# Replacements in an antibody against a phage integrase SAM-like domain

The surface this antibody Fv covers consists of strands and loops rich in lysine, arginine and aromatic side chains. It belongs to a phage integrase SAM-like domain-containing protein from Bacteroidota. All structures and binding outcomes here come from computation, not measurement.

Target: MGKVKLRKKPISKGRMTLYLDIYPPVPNLNKKKFIRFHYLRLYIYQSPKLKVEKTHNRETLNLAKNICAKRQLEIQNRSV

Starting design: VH: EVQLVESGGGLVQPGGSLRLSCAASGFSFSLYEIHWVRQAPGKGLEWVASIGADDGLTYYADSVKGRFTISADTSKNTAYLQMNSLRAEDTAVYYCARGNHDPGKDSAYYFDYWGQGTLVTVSS VL: DIQMTQSPSSLSASVGDRVTITCRASQSFDSDVAWYQQKPGKAPKLLIYSDSKLHSGVPSRFSGSRSGTDFTLTISSLQPEDFATYYCQQNFGTGVTFGQGTKVEIK

The two are predicted to dock like this:
Amino acid sequence: MGKVKLRKKPISKGRMTLYLDIYPPVPNLNKKKFIRFHYLRLYIYQSPKLKVEKTHNRETLNLAKNICAKRQLEIQNRSV
Amino acid sequence: EVQLVESGGGLVQPGGSLRLSCAASGFSFSLYEIHWVRQAPGKGLEWVASIGADDGLTYYADSVKGRFTISADTSKNTAYLQMNSLRAEDTAVYYCARGNHDPGKDSAYYFDYWGQGTLVTVSS
Amino acid sequence: DIQMTQSPSSLSASVGDRVTITCRASQSFDSDVAWYQQKPGKAPKLLIYSDSKLHSGVPSRFSGSRSGTDFTLTISSLQPEDFATYYCQQNFGTGVTFGQGTKVEIK
């Protein structure tokens, strides 16, 4: 059964990009491509110092966790 | 600077055990995958095992499943490869490497930094 | 599993030559390929990732491309430090597969 993990990767300007790591990779429609990494286009501060930055990170991570859970359910439904 | 340093190689008899270490520095260990890749004398490269940085999720080549165990200690920035039931065909230089992937790409990854390797010889 | 077959297995060339190494996949796939250089007694070094992107510090004489199932590493003007063995790498599906290597020797 496939698993979906929310992960983060450092990028420039003190930020981290959020992505899903899907393992084992899932085939797309034409099955010539397997998808392992799905970048969410969501970003957080690596070292938040201000309250606004801490609030941003919390809200963005909550959204990303919801997206991750939705993707996990989608993979489980397709494998049935 | 990113560095990976392998240690623990040596001479061992068939059926024996050996534990390799990969000490990492210059990057946040918990954000990356660590991989073991081996190269038998005069041969090409063969992927062996991988460990996911923050959740300890492991993957193994079929040739080593059930015999080798990869692990990590994030407090020491170190990955380990426990090798049991060693065979002559396990004789190789063992490299550890850091895995990376291109943002926006959904399937491929690559090994951007490698250690110097440690030699494991399995011989009577 | 996708097998990667490199050609040639070895070649001899002179400093200044244009060198082309091909890695052929056993079946069509849309994932990317990486290329590594390895000198005797040394660890491999990443040259190219994502088919054609140069890794940091890699000279611009190295380039990568793909056409269908053929992936190509090109050295536009061979230098003395380029004599080495070159490997391609893919990870379609769940595993990692390297080509068998191409040794580039001085003529």

Numbering is sequential along each chain. Each mutant is built on and compared with the template, the best design so far.

## Heavy-chain Leu31Asn, light-chain Asp30Glu

Problem: Do these replacements bring stronger binding than the template's?

Solution: No, predicted binding weakens. Heavy-chain Leu31 rests against target Lys8, Pro10 and Met16, and light-chain Asp30 hydrogen-bonds backbone to backbone with target Lys32. The mutant cannot be placed reliably, leaving the cause open.

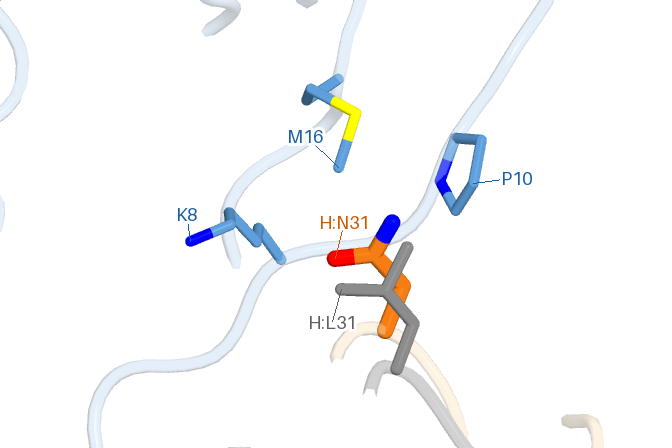
Heavy-chain Leu31Asn, old side chain gray and new orange, with target Lys8, Pro10 and Met16 in blue. Only one of the repeated predictions is pictured each time, with dashes for its possible hydrogen bonds; the description keeps to bonds found in a majority of the models.

## Heavy-chain Tyr109Glu, light-chain Gly93Asp

Problem: How well does this mutant bind?

Solution: Probably less well, the prediction says, with no dependable pose. Heavy-chain Tyr109 lies against target Phe37, and light-chain Gly93 grazes target Pro25 and Phe34. Carboxylates may suit these nonpolar neighbours poorly.

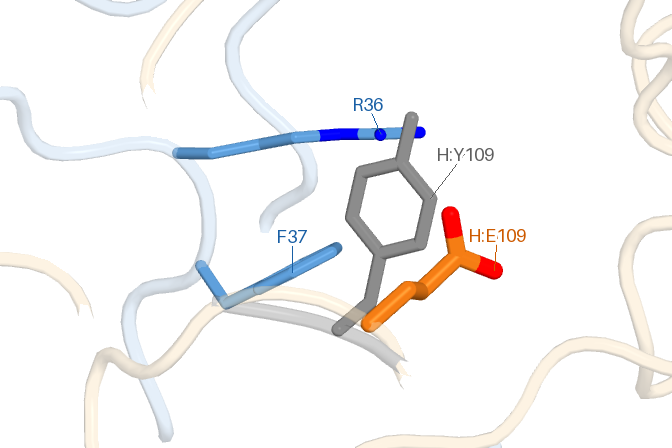
Heavy-chain Tyr109Glu, laid onto the template's pose, with target Arg36 and Phe37.

## Heavy-chain Leu31Tyr

Problem: Does this replacement help or harm binding?

Solution: Neither, really, as modelled. Tyrosine covers target Lys8, Pro10 and Met16 just as leucine does, suggesting that either bulky side chain serves. The template stays.

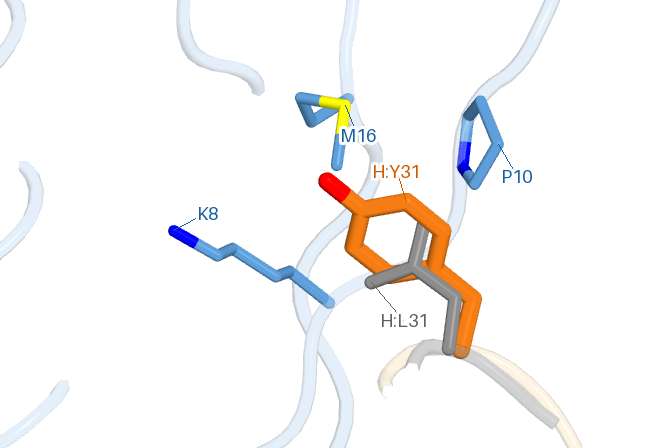
Heavy-chain Leu31Tyr with target Lys8, Pro10 and Met16.

## Heavy-chain Gly52Trp

Problem: Does this replacement weaken or strengthen the association?

Solution: It strengthens the predicted association and joins the template. Glycine makes no lasting contact, whereas tryptophan lies against target Arg7, probably helping because its broad ring suits arginine's flat, charged group. Heavy-chain Glu33 also ceases to crowd the like-charged target Asp21.

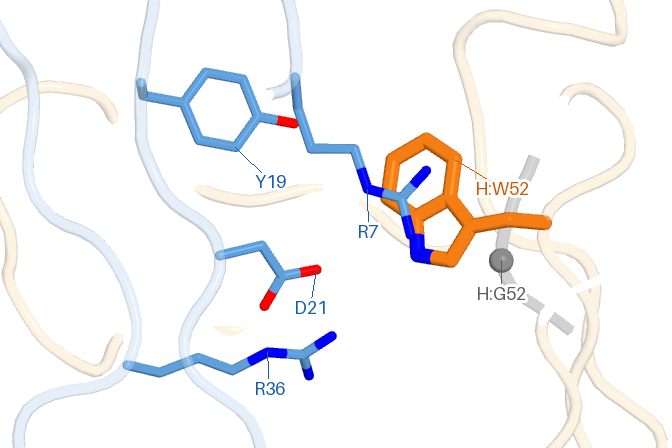
Heavy-chain Gly52Trp with target Arg7, Tyr19, Asp21 and Arg36.

## Heavy-chain Ser107His and Tyr109Leu

Problem: Does this pair cost any binding?

Solution: Yes, predicted binding falls. Histidine adds packing against target Lys33 and a hydrogen bond to the target Phe34 backbone, where serine only brushes past. Leucine, however, scarcely reaches target Arg36 and Phe37, and losing tyrosine's packing there may outweigh the gain.

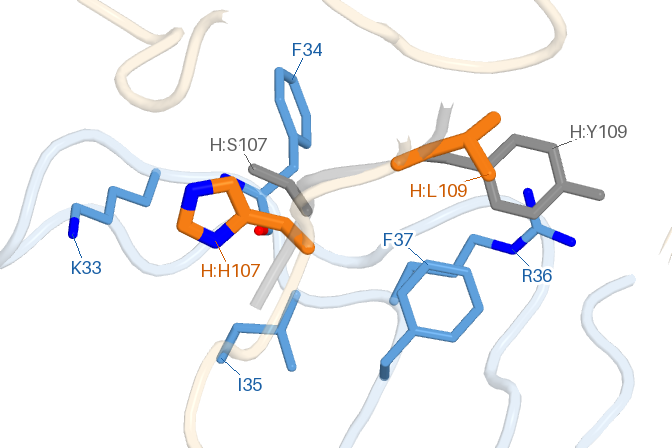
Heavy-chain Ser107His and Tyr109Leu with target Lys33, Phe34, Arg36 and Phe37.

## Heavy-chain Asp55Glu

Problem: Does this replacement bring stronger binding than the template's?

Solution: No, computed binding weakens greatly. Aspartate forms a salt bridge with target Arg7. Glutamate keeps the charge yet yields no reliable pose, suggesting that side-chain length matters here.

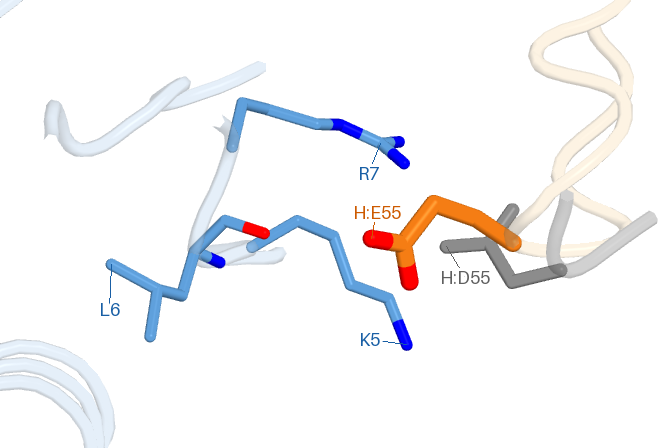
Heavy-chain Asp55Glu, laid onto the template's pose, with target Lys5, Leu6 and Arg7.

## Heavy-chain Asp55Gln and Leu57Val

Problem: After these replacements, how well does the antibody bind?

Solution: It is expected to bind less well. Glutamine removes the charge that pairs with target Arg7, and valine shortens the side chain touching target Lys5. Either could matter, and the mutant's placement is uncertain.

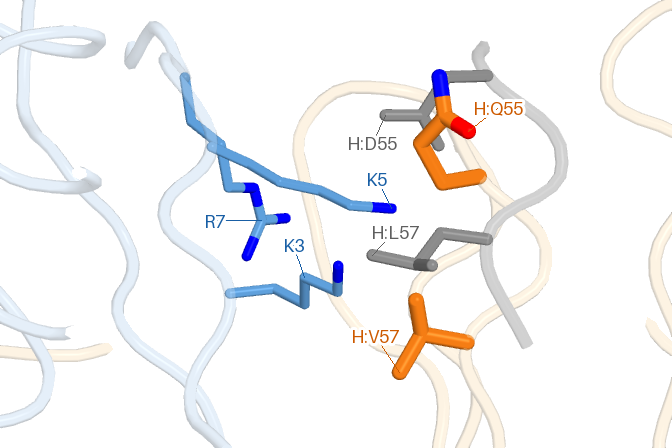
Heavy-chain Asp55Gln and Leu57Val with target Lys3, Lys5 and Arg7.

## Heavy-chain Asp106Pro, light-chain Phe92Val

Problem: Does this pair help or harm binding?

Solution: Neither, by prediction, so the template stands. Proline gives up aspartate's salt bridge to target Lys31 and backbone hydrogen bonds to target Arg36 and Phe37. Valine loses touch with target Phe34. Proline's new packing against target Phe37 and Tyr39 may compensate.

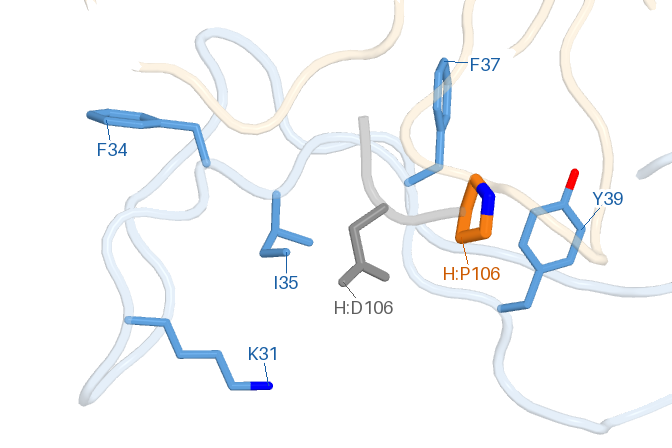
Heavy-chain Asp106Pro with target Lys31, Ile35, Phe37 and Tyr39.

## Heavy-chain Tyr59His, light-chain Gly95Pro

Problem: Do these replacements weaken or strengthen the association?

Solution: They do neither in the model and are not kept. Histidine preserves tyrosine's ring contact with target Tyr23. Proline loses glycine's backbone hydrogen bond to that residue, perhaps offset by new packing from light-chain Thr94.

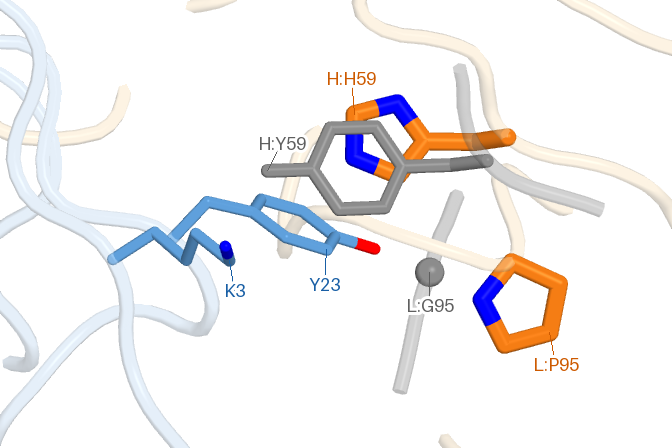
Heavy-chain Tyr59His and light-chain Gly95Pro with target Lys3 and Tyr23.

## Heavy-chain Leu31Val and His101Tyr

Problem: Do these replacements cost anything in binding?

Solution: Yes, modelled binding drops. Valine lacks leucine's reach to target Met16. Tyrosine gains packing against target Lys9 but loses histidine's packing and hydrogen bond with target Tyr39. Either loss could be responsible.

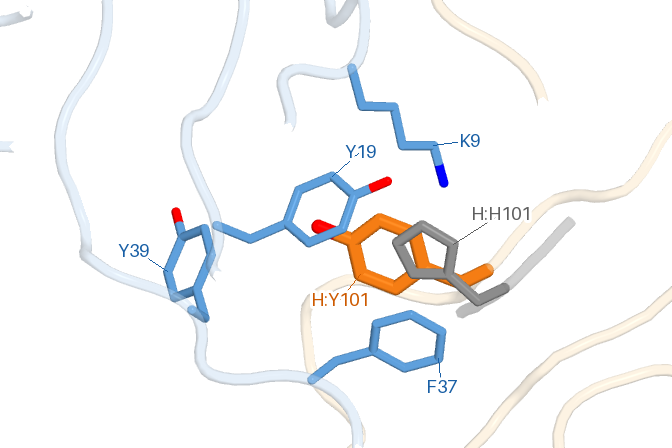
Heavy-chain His101Tyr with target Lys9, Tyr19, Phe37 and Tyr39.

## Heavy-chain Glu33Arg and Asp55Ser

Problem: Does this mutant bind more strongly than the template?

Solution: No, predicted binding is far weaker, with no trustworthy pose. The acids that pair with target Arg36 and Arg7 both disappear, and the new arginine plausibly repels this basic patch.

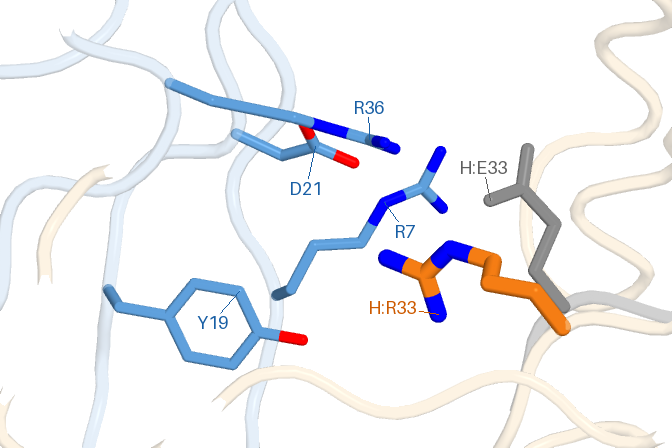
Heavy-chain Glu33Arg, laid onto the template's pose, with target Arg7, Asp21 and Arg36.

## Heavy-chain Ser107Ile, light-chain Phe92Gly

Problem: How well does the antibody bind with this pair?

Solution: Probably about as well as before, by computation, so the template remains. Isoleucine meets target Pro25, whereas serine makes only glancing contacts. This may balance the lost phenylalanine contact with target Phe34.

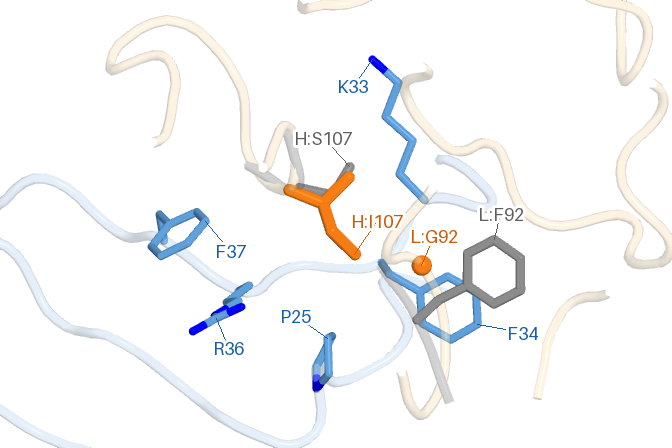
Heavy-chain Ser107Ile and light-chain Phe92Gly with target Pro25, Lys33, Phe34 and Arg36.

## Heavy-chain Leu31Tyr and His101Thr

Problem: Do these replacements help or harm binding?

Solution: They help predicted binding greatly, and both enter the template. Tyrosine retains leucine's contacts. Threonine keeps histidine's hydrogen bonds to target Lys9 and Tyr39 and its packing against target Tyr19 and Phe37, though not Tyr39. Leu31Tyr alone is neutral on the starting design, which points to threonine or the combination, but the contacts do not explain the gain.

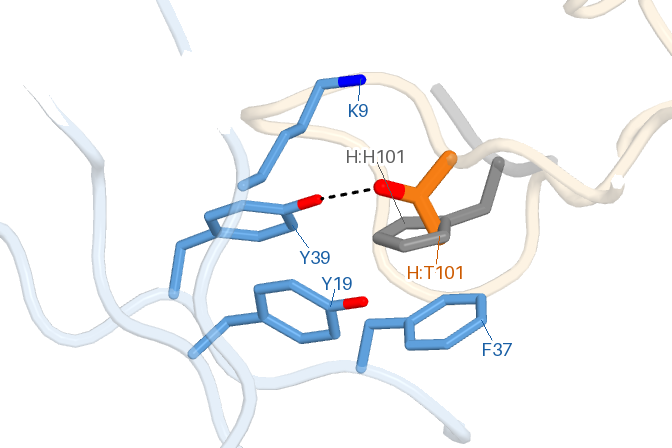
Heavy-chain His101Thr with target Lys9, Tyr19, Phe37 and Tyr39.

## Heavy-chain Pro103Glu and Ala108Ser

Problem: Does this pair weaken or strengthen the association?

Solution: It strengthens the modelled association and is carried forward. Proline rests on target Lys9 and Tyr39. Glutamate keeps the latter contact, adding a salt bridge to target Arg41 and hydrogen bonds to target Thr17 and Tyr43. Serine, like alanine, only skims target Phe37, so glutamate seems the likelier contributor, though it is untested alone.

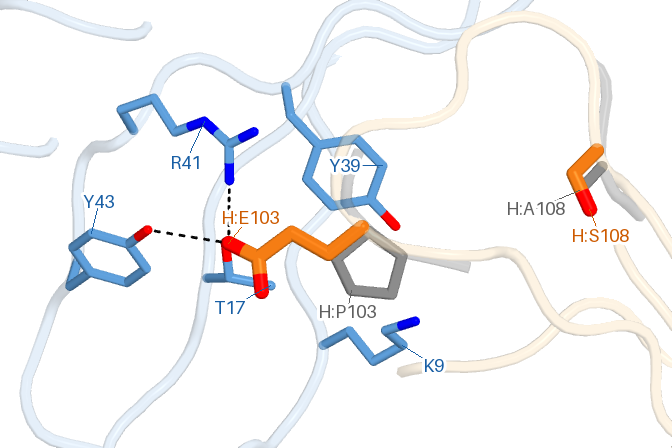
Heavy-chain Pro103Glu and Ala108Ser with target Thr17, Tyr39, Arg41 and Tyr43.

## Heavy-chain Tyr109Ile, light-chain Asn91Glu

Problem: Does this pair come at a cost in binding?

Solution: Yes, a loss is predicted. Glutamate forms a salt bridge with target Arg36, which asparagine hardly reaches, but isoleucine loses tyrosine's packing there. Heavy-chain Glu103 also loses its hydrogen bonds to target Thr17 and Tyr43. These losses may outweigh the new bridge.

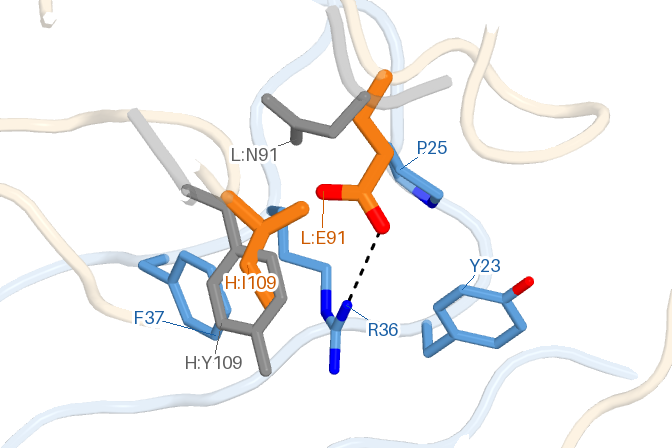
Light-chain Asn91Glu and heavy-chain Tyr109Ile with target Pro25, Arg36 and Phe37.

## Heavy-chain Asp106Glu and Tyr109Ile

Problem: Do these replacements improve on the template's binding?

Solution: No, computed binding weakens. Glutamate keeps aspartate's backbone hydrogen bonds but loses the salt bridge to target Lys31, while isoleucine holds target Phe37 but not Arg36. The neutral Asp106Pro mutant shares both losses, so reduced contact from heavy-chain Thr101 and Glu103 may also matter.

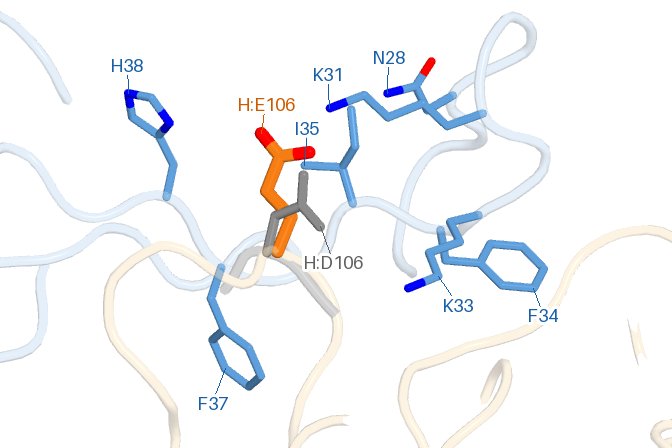
Heavy-chain Asp106Glu with target Lys31, Ile35 and Phe37.

## The resulting design

The best design carries heavy-chain Leu31Tyr, Gly52Trp, His101Thr, Pro103Glu and Ala108Ser. It is predicted to bind far better than the start, with a confidently modelled interface.

Final design: VH: EVQLVESGGGLVQPGGSLRLSCAASGFSFSYYEIHWVRQAPGKGLEWVASIWADDGLTYYADSVKGRFTISADTSKNTAYLQMNSLRAEDTAVYYCARGNTDEGKDSSYYFDYWGQGTLVTVSS VL: DIQMTQSPSSLSASVGDRVTITCRASQSFDSDVAWYQQKPGKAPKLLIYSDSKLHSGVPSRFSGSRSGTDFTLTISSLQPEDFATYYCQQNFGTGVTFGQGTKVEIK

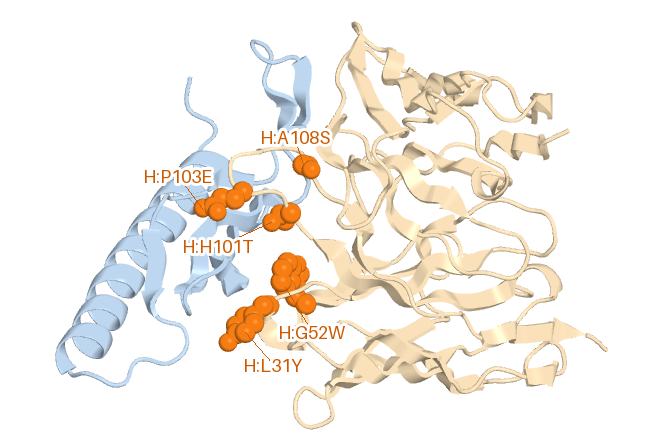
The final complex, target pale blue and binder pale orange, with side chains that differ from the start as orange spheres.

## What this target wants

The predictions favor acids and aromatic rings around the target's basic residues. Heavy-chain Trp52 and Asp55 meet target Arg7, heavy-chain Glu33 and Tyr109 meet target Arg36, and heavy-chain Glu103 reaches target Arg41. They also favor compact, polar heavy-chain Thr101 among target Tyr19, Phe37 and Tyr39, together with bulky heavy-chain Tyr31 over target Pro10 and Met16.

They argue against replacing heavy-chain Asp55, even with glutamate, and against removing the ring of heavy-chain Tyr109 or shrinking heavy-chain residue 31, although those two lessons rest on paired replacements. Light-chain Phe92 appears more forgiving.